Mutations in an antibody Fv against a DUF3244 domain-containing protein

The target is a DUF3244 domain-containing protein from Bacteroidia.

Target sequence: MKSFLLCLVFILSGLGAYAHPPKSVELSYDADKGELNISVVHPVKDVKIHYIKDVIISLNGEEKELIKYEKQSDSETFSFTYQIAGLKGGDVINVVADCNKFGKRSAELVID

Starting Fv, with heavy and light chains each numbered sequentially: VH: EVQLLESGGGLVQPGGSLRLSCAASGFDISKSGSSWVRQAPGKGLEWVSAISSDGSDIYYADSVKGRFTISRDNSKNTLYLQMNSLRAEDTAVYYCAKSYGVNYYWGQGTLVTVSS VL: DIQMTQSPSSLSASVGDRVTITCRASQSDNLQLNWYQQKPGKAPKLLIYAASILLSGVPSRFSGSGSGTDFTLTISSLQPEDFATYYCQQDVDSYPMTFGQGTKVEIK

Predicted structure:
């Protein structure tokens, strides 16, 4: 059976205003590739001064990875792929994105 | 080990001034936002003020605007709260709180008593 | 302007009871929702972040759930050391630490 995108989207607010907590965190999982796609809407003026500094990935309540950044790859949406194979139906991924100025935002994805 | 140590509390008359300090160790205060949170005796937690990691964004609760000033000295790894024109309703334990990872780290608190 | 309302403001329960505390945000913005425990004379201590994730070292009898505007803290089997006041907290754009009014849990 092919993997399909399971999207729990917590969307919301207007784009174009600079944010201290990220506006949203969007998650999807490609089981065939074992890839977690993470997309953080975080509008900023200067990606080297205002950016997502940490992304924390947890599986079933246990922290798996803390990824640090010193700039944002895009001034509107910061996106990347995290390799995590072998997830099963019912597994719960939680991702926290932390702004270098203020504020955090999280999202949860239940696999399958 | 991450620690926050508040100091500078005490007894002061209405209209007086105090300066609170929060010394950090085990992390760099310039890497994330910092807050002052207070708790009046027998009451809940009340956020007072915050300063962003780069100092460019500073916020105050309406109850303290114009009287309190948040600042920091990165070379001393220390957060400050200058409190002027103190009132009886400012009587509280004052905590500094700082985001680090997923956690907020808190100091032990310093008591400010405003009484004639 | 986001406000956080906890219910109940206090409760009494026996050791072993299941305790549920609710937190309602005045609007949904998907900010990180935290739960804190505070014992008398001590600073608040983070228990749960992102609505449902236990901080390392927090006993498994604590759990959190909810999304949007409605959040719940549950203690599955109350212990004597759980006598405390509990606060929900949500970061907001202009005020990084907005707290609920607290729920005092008393042991019968």
């Amino acid at each position: 059976m092919k993997s399909f995108l399971l999207c729990l989207v917590f969307i919301l607010s207007g784009l174009g205003a600079y944010a201290h907590p990220p506006k949203s965190v969007e998650l999807s999982y490609d089981a065939d590739k074992g890839e977690l796609n993470i997309s953080v809407v975080h509008p900023v003026k200067d990606v080297k001064i205002h950016y997502i500094k940490d992304v924390i990935i947890s599986l079933n309540g246990e922290e798996k990875e803390l990824i640090k950044y010193e700039k944002q790859s895009d001034s509107e949406t910061f996106s990347f792929t995290y390799q995590i194979a072998g997830l099963k139906g019912g597994d719960v991924i939680n991702v926290v994105a932390d702004c270098n100025k203020f504020g955090k935002r999280s999202a949860e994805l239940v696999i399958d | 080990e991450v620690q926050l140590l508040e100091s500078g509390g005490g007894l002061v008359q209405p209209g007086g001034s105090l300066r609170l300090s929060c010394a950090a160790s085990g992390f760099d205060i310039s890497k994330s936002g910092s807050s002052w949170v207070r708790q009046a005796p027998g009451k809940g937690l009340e956020w007072v003020s915050a300063i962003s990691s780069d100092g460019s964004d500073i916020y105050y609760a309406d109850s303290v605007k114009g009287r309190f000033t948040i600042s920091r000295d990165n070379s001393k790894n220390t957060l400050y709260l200058q409190m002027n024109s103190l009132r009886a309703e400012d009587t509280a334990v004052y905590y500094c709180a700082k985001s680090y990872g997923v956690n907020y780290y808190w100091g032990q608190g310093t008591l400010v008593t405003v009484s004639s | 302007d986001i406000q956080m309302t906890q219910s109940p403001s206090s409760l009494s329960a026996s050791v072993g009871d299941r305790v549920t505390i609710t937190c309602r945000a005045s609007q949904s913005d998907n900010l990180q929702l935290n739960w804190y425990q505070q014992k008398p004379g001590k600073a608040p201590k983070l228990l749960i972040y992102a609505a449902s994730i236990l901080l390392s070292g927090v006993p498994s009898r604590f759990s959190g759930s909810g999304s949007g505007t409605d959040f719940t803290l549950t203690i599955s089997s109350l212990q004597p050391e759980d006598f405390a006041t509990y606060y929900c907290q949500q970061d907001v754009d202009s005020y990084p630490m907005t707290f609920g009014q607290g729920t005092k849990v008393e042991i019968k």

All structures and binding outcomes described here are computed predictions, and none comes from an assay.

The first mutant has valine in place of light Ile53, which rests against target Gly61 and Asn94, and arginine in place of light Leu54, a CDR-L2 neighbour with no stable contact. Its binding outlook against the starting design is likely positive, and it becomes the working design. The valine keeps both contacts and adds target Ser58, while the arginine makes a backbone hydrogen bond with target Gly61 and a salt bridge with Glu62. Pairing a base with this acidic edge plausibly explains the gain, though neither mutation is tested alone.

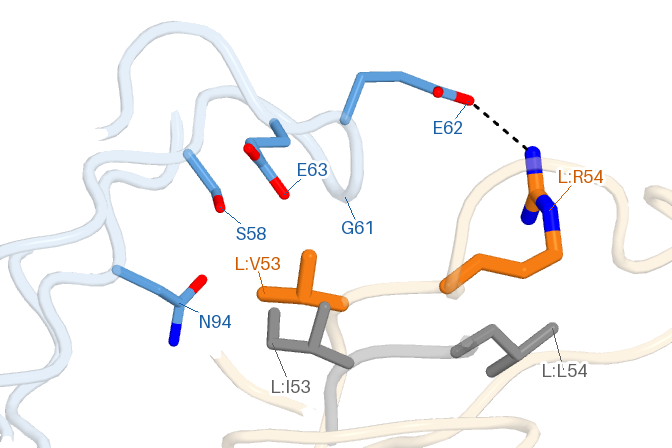
Valine in place of light Ile53 and arginine in place of light Leu54, with old side chains gray, new ones orange, and target Ser58, Gly61, Glu62 and Asn94 blue. Each close-up shows one of several predicted models, with close polar atoms joined by dashes; the text follows the consensus of the predictions, so the two can differ.

The second mutant puts histidine in place of heavy Asp57, glutamine in place of light Asn30 and tyrosine in place of light Ser52. The aspartate hydrogen-bonds to target His20 and the serine to target Asn94, while the asparagine only grazes target Arg105 and Ser106. The combination probably impairs binding and is set aside. The histidine lies against target His20 and the tyrosine against target Glu108, and the glutamine meets target Arg105 and pairs backbones with Ser106. Two side-chain hydrogen bonds give way to simple packing, and backbone bonds to target Lys101 and Gly61 disappear, which together may outweigh the additions.

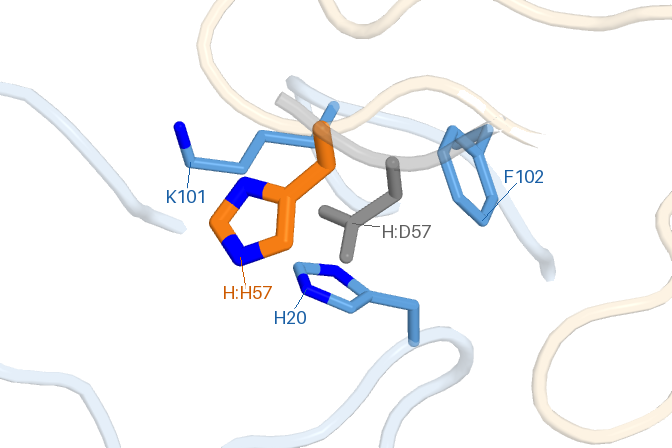
Histidine in place of heavy Asp57, with target His20, Lys101 and Phe102.

Next come leucine in place of heavy Val102, threonine in place of light Val53 and glutamate in place of light Asp91. The heavy valine contacts target Ile56, the light valine covers target Ser58, Gly61 and Asn94, and the aspartate skims target Gly103 and Lys104. What this mutant does to predicted binding is reduce it, so the working design stands. The leucine settles on target Val96 instead, the threonine keeps only a faint contact with target Asn94, and the glutamate scarcely reaches target Lys104. Lost packing in CDR-L2 and extra bulk in CDR-H3 are both possible causes.

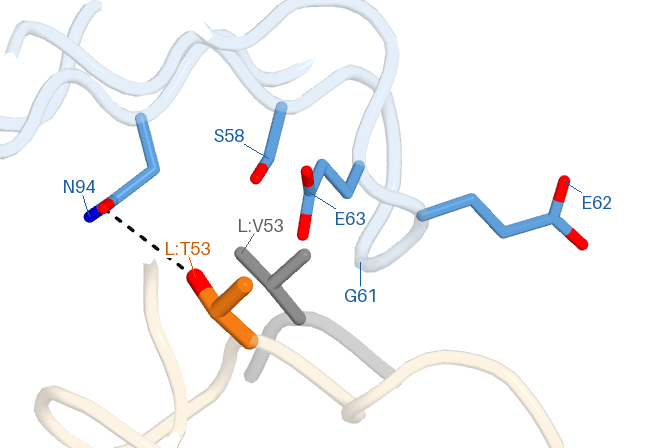
Threonine in place of light Val53, with target Ser58, Gly61 and Asn94.

The fourth mutant has glutamine in place of heavy Asp54, a CDR-H2 residue salt-bridged to target Lys101, and phenylalanine in place of heavy Tyr104, which just brushes target Lys104. With these installed, the Fv is expected to prove an inferior binder, and neither is kept. The phenylalanine remains peripheral, and the glutamine makes only glancing contact with target Ile49 and Asn100. Target Lys101 loses both the salt bridge and its backbone bond with heavy Gly33, so the missing negative charge is the likelier cause.

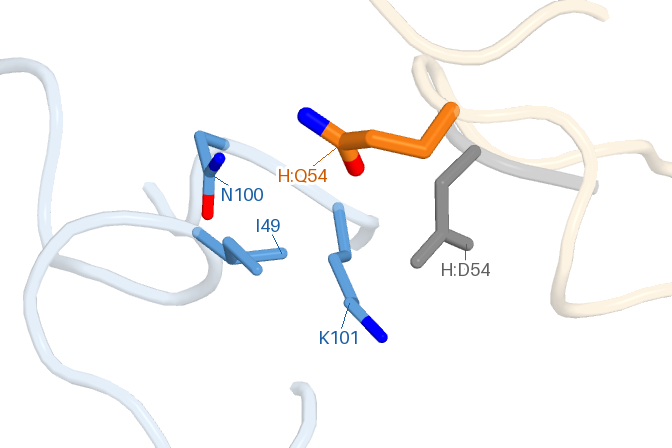
Glutamine in place of heavy Asp54, with target Ile49, Asn100 and Lys101.

The fifth mutant introduces arginine in place of heavy Ser52, which sits against target Lys101, and proline in place of light Tyr49, a framework residue that touches target Val96 and hydrogen-bonds to Ser58 and Glu63. Carrying both, the Fv is predicted to attach far less firmly, and the mutant is dropped. No reliable bound arrangement emerges, so contacts cannot explain the result. On general grounds, a long cation beside a lysine could bring crowding and repulsion, and proline could distort the framework strand.

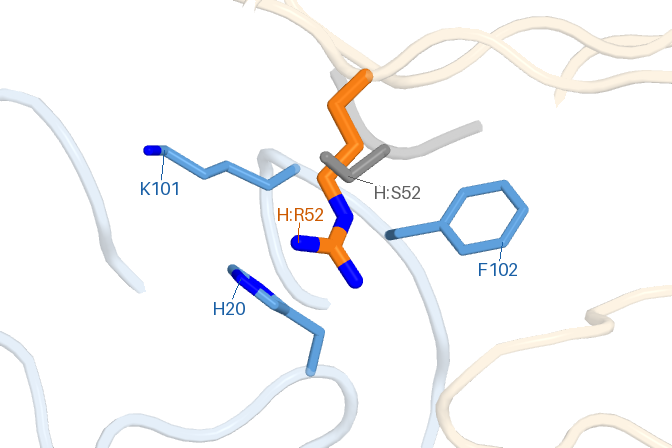
Arginine in place of heavy Ser52, with target His20, Lys101 and Phe102.

The sixth mutant has glutamine in place of heavy Ser32, a CDR-H1 residue at the fringe of target Lys53, Asn100 and Lys101. With this mutation present, the modelled hold on the target stays about the same, and the serine is retained. The longer side chain reaches target Lys53 and hydrogen-bonds to it, while light Gln32 leaves target Val96. The changes may cancel, or the new bond may be worth little more than the bonds to water it replaces.

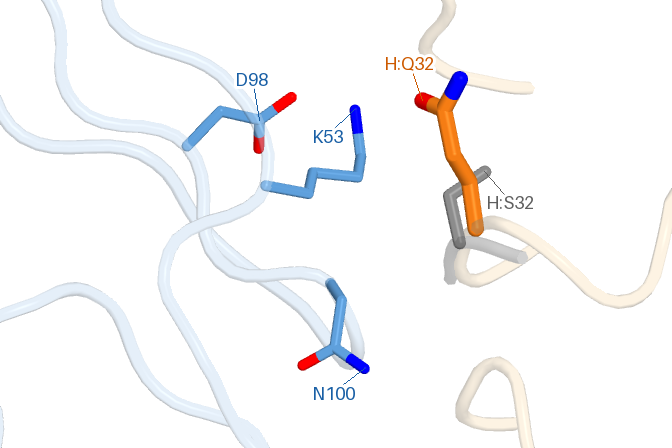
Glutamine in place of heavy Ser32, with target Lys53, Asp98 and Asn100.

The seventh mutant has aspartate in place of heavy Gly33, whose backbone bonds to that of target Lys101. Its binding outlook is likely positive, and the mutation joins the working design. The aspartate packs against target Phe102, despite lying near the like charge of target Asp98, and the Fv shifts. Heavy Lys31 and Ser53 now engage target Lys53, and heavy Asp54 pairs backbones with target Asn100, while contacts with target His20, Ile56 and the Lys101 backbone are lost. The gain belongs to this one mutation, but it may arise from the reseating as much as from the side chain itself.

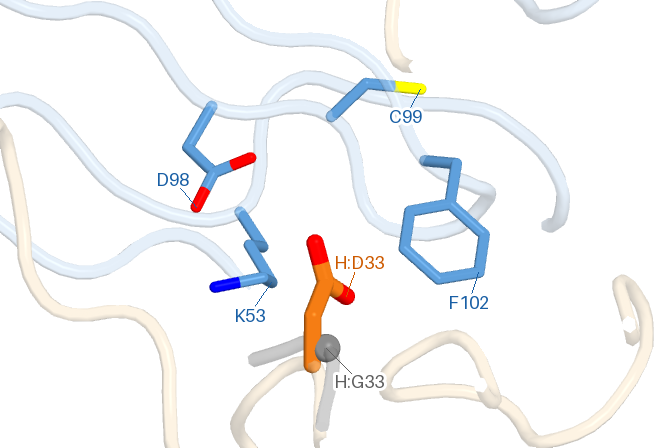
Aspartate in place of heavy Gly33, with the old binder laid onto the new pose beside target Lys53, Asp98 and Phe102.

The eighth mutant has serine in place of heavy Asp54 and threonine in place of light Tyr49. The aspartate links to target Asn100 and Lys101, and the tyrosine now lies on target Gly61 and Asn94, bonding to the glycine backbone. These mutations probably weaken binding and are not adopted. The serine engages target Asn100 but cannot form a salt bridge, and the threonine has no lasting contact. The pose moves, costing CDR-H3 contacts with target Ile56 and Lys104. New salt bridges from heavy Lys31 to target Glu70 and heavy Asp57 to target Lys101 apparently fail to make up for the lost acid and ring.

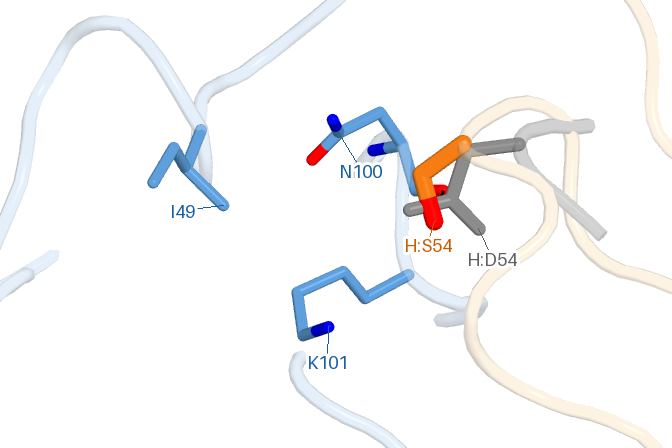
Serine in place of heavy Asp54, with target Ile49, Asn100 and Lys101.

In CDR-H3, the ninth mutant puts alanine in place of heavy Gly101, whose backbone bonds to target Lys104, and lysine in place of heavy Asn103, which grazes the same residue. Its computed effect on binding is to improve it, and both mutations are carried forward. In a shifted pose, the alanine rests on target Leu66 and the lysine forms a salt bridge with target Glu63. Heavy Val102 gains target Ile56 and Val96, as heavy Tyr100 gives up target Ile56 and Glu63. Nonpolar packing and a charge matched to the acidic edge may both contribute.

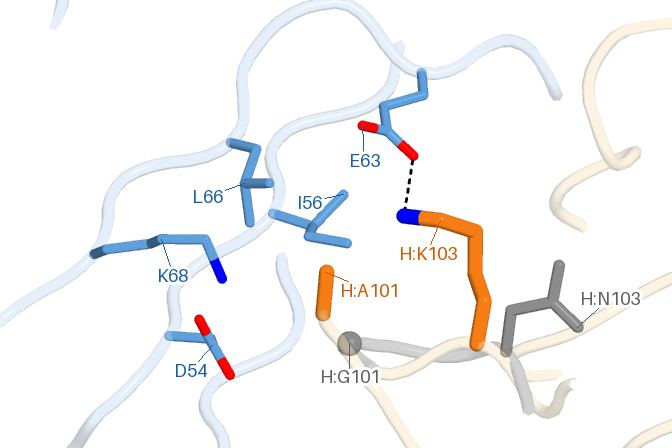
Alanine in place of heavy Gly101 and lysine in place of heavy Asn103, with the old binder laid onto the new pose beside target Ile56, Glu63 and Leu66.

The tenth mutant combines alanine in place of heavy Val102, serine in place of light Asp93 and lysine in place of light Pro96. The valine touches target Ile56, Val96, Asp98 and Lys104, the aspartate touches target Pro21, and the proline has no regular partner on the target. With all three installed, the Fv is predicted to be a superior binder and becomes the working design. The alanine keeps the valine's partners and adds a backbone hydrogen bond to target Asp98, and heavy Tyr100 bonds to target Lys68. Neither new light residue contacts the target consistently. A smaller side chain may let CDR-H3 sit closer, although indirect effects from CDR-L3 cannot be excluded.

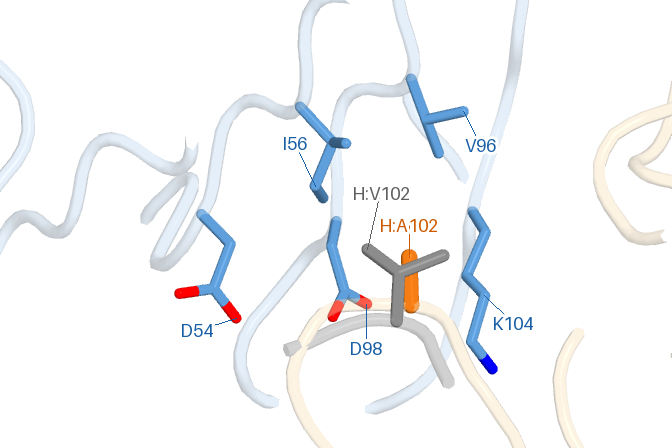
Alanine in place of heavy Val102, with target Ile56, Val96, Asp98 and Lys104.

The eleventh mutant has phenylalanine in place of heavy Ser52, lysine in place of light Leu31 and alanine in place of light Ser52. The heavy serine nestles against target Lys101 and Phe102, the leucine lies on target Pro21, and the light serine hydrogen-bonds to target Asn94 and Glu108. Carrying these mutations, the Fv is expected to attach less firmly, and they are discarded. The phenylalanine retains only target Phe102, the lysine trades target Pro21 for a backbone bond to Ser106, and the alanine loses both hydrogen bonds. Heavy Ser56 also releases target Lys101. Crowding in CDR-H2, lost packing or the missing light-chain hydroxyl could each be responsible.

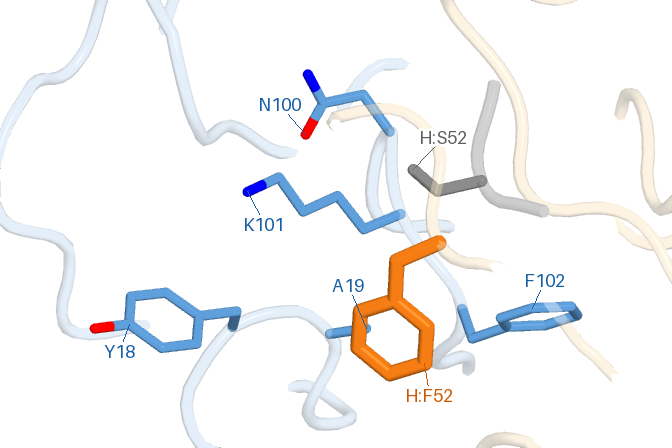
Phenylalanine in place of heavy Ser52, with target Asn100, Lys101 and Phe102.

The twelfth mutant has aspartate in place of heavy Ser56, which hydrogen-bonds to target Lys101. With the aspartate present, the predicted grip is essentially unchanged, so the serine stays. The hydrogen bond becomes a salt bridge. Because heavy Asp54 already pairs with this lysine, a second acid presumably adds little.

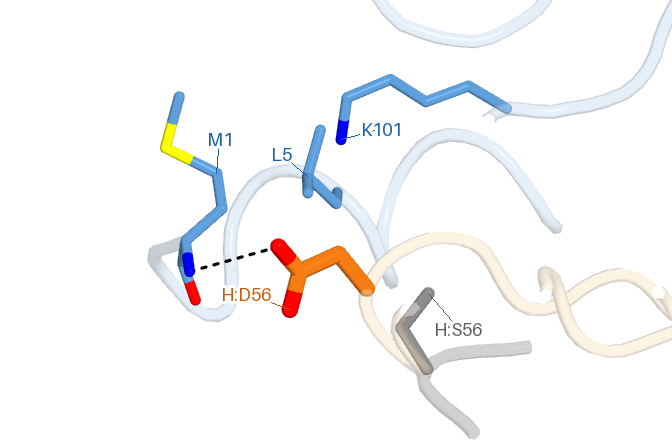
Aspartate in place of heavy Ser56, with target Met1, Leu5 and Lys101.

The thirteenth mutant brings methionine in place of heavy Ile51, tyrosine in place of light Asp29 and aspartate in place of light Ser94. The isoleucine hardly reaches target Phe102, the backbone of light Asp29 bonds to target Arg105, and the serine contacts target His20 and Phe102. The binding outlook is likely neutral, and the working design is unchanged. The methionine stays marginal and the tyrosine disengages, while the new aspartate lies against target Pro21, Phe102 and Gly103 and forms a salt bridge with Arg105. One link to that arginine seems simply to replace another.

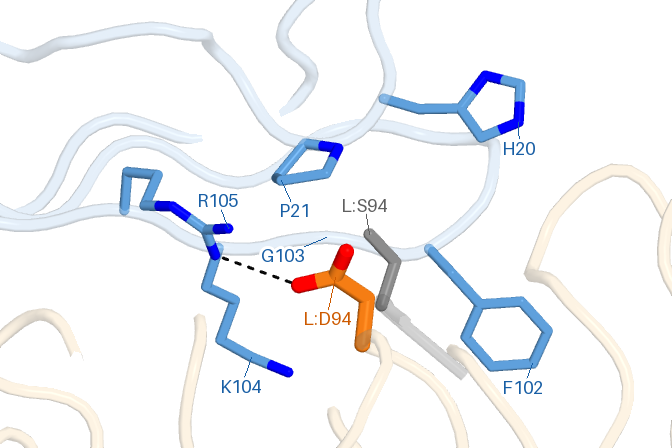
Aspartate in place of light Ser94, with target His20, Pro21, Phe102, Gly103 and Arg105.

The fourteenth mutant has glutamate in place of heavy Asp57, methionine in place of light Asn30 and phenylalanine in place of light Tyr49. Here the aspartate rests on target Phe102, the asparagine skims target Arg105 and Ser106, and the tyrosine hydrogen-bonds to target Glu63. The set probably makes no difference to binding and is left out. The glutamate keeps its contact and adds a hydrogen bond to target His20, the methionine remains peripheral, and the phenylalanine exchanges the tyrosine's bond for packing on target Ile56. The hydroxyl appears dispensable when the ring remains, unless the glutamate masks its loss.

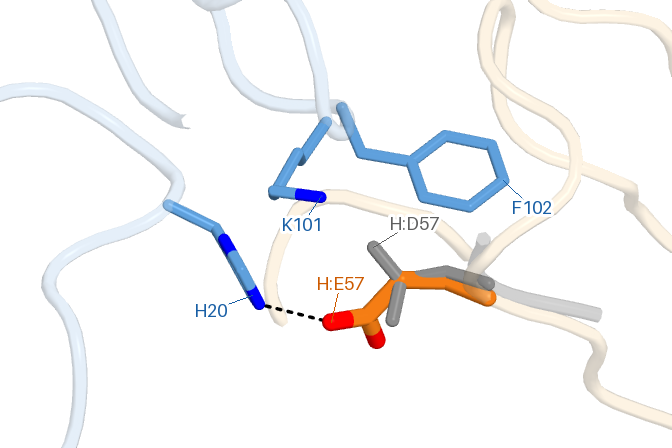
Glutamate in place of heavy Asp57, with target His20, Lys101 and Phe102.

The fifteenth mutant has arginine in place of heavy Ser53, which hydrogen-bonds to the backbone of target Asn100. What this does to modelled binding is reduce it, and the serine is kept. The arginine lies along target Lys53 and Asn100 without that bond, and heavy Lys31 loses its backbone bond to target Lys53. Repulsion between the neighbouring positive charges, together with the lost bonds, is the likely reason.

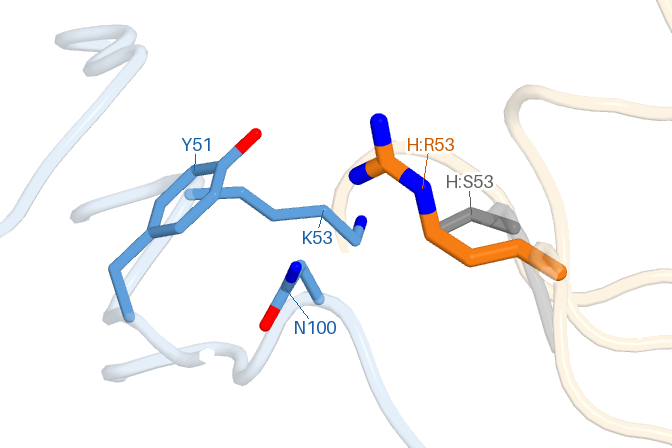
Arginine in place of heavy Ser53, with target Tyr51, Lys53 and Asn100.

The best design overall is the tenth mutant, which is predicted to bind far better than the starting Fv, with a confidently modelled interface. Its new residues are heavy Asp33, Ala101, Ala102 and Lys103, and light Val53, Arg54, Ser93 and Lys96.

Final sequence: VH: EVQLLESGGGLVQPGGSLRLSCAASGFDISKSDSSWVRQAPGKGLEWVSAISSDGSDIYYADSVKGRFTISRDNSKNTLYLQMNSLRAEDTAVYYCAKSYAAKYYWGQGTLVTVSS VL: DIQMTQSPSSLSASVGDRVTITCRASQSDNLQLNWYQQKPGKAPKLLIYAASVRLSGVPSRFSGSGSGTDFTLTISSLQPEDFATYYCQQDVSSYKMTFGQGTKVEIK

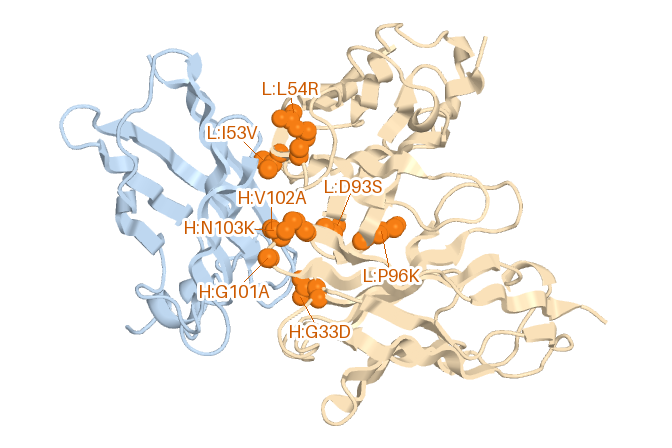
The whole final complex, with the target pale blue, the binder pale orange and side chains that differ from the start as orange spheres.

Against this target, the predictions favor a heavy chain that surrounds the target loop from Asn100 to Phe102 with mostly compact polar or acidic side chains. Heavy Asp33, Ala50 and Tyr59 pack against target Phe102, helped by light Tyr95, while heavy Ser52 and Ser53 fit close to the loop and heavy Asp54 pairs with target Lys101. On the target's strands, they favor small nonpolar residues at heavy 101 and 102, facing target Leu66, Ile56 and Val96, and bases at heavy 103 and light 54, near the target edge from Gly61 to Glu63. The light chain appears best served by a ring at 49, a small hydroxyl side chain at 52 and valine at 53. Most of these preferences are inferred from combined mutations.

The predictions disfavor arginine at heavy 53 and, less certainly, bulk at heavy 52, loss of the acid at heavy 54 and loss of the ring at light 49. An extra hydrogen bond or salt bridge, as at heavy 32 or 56, does not by itself ensure a gain in predicted binding.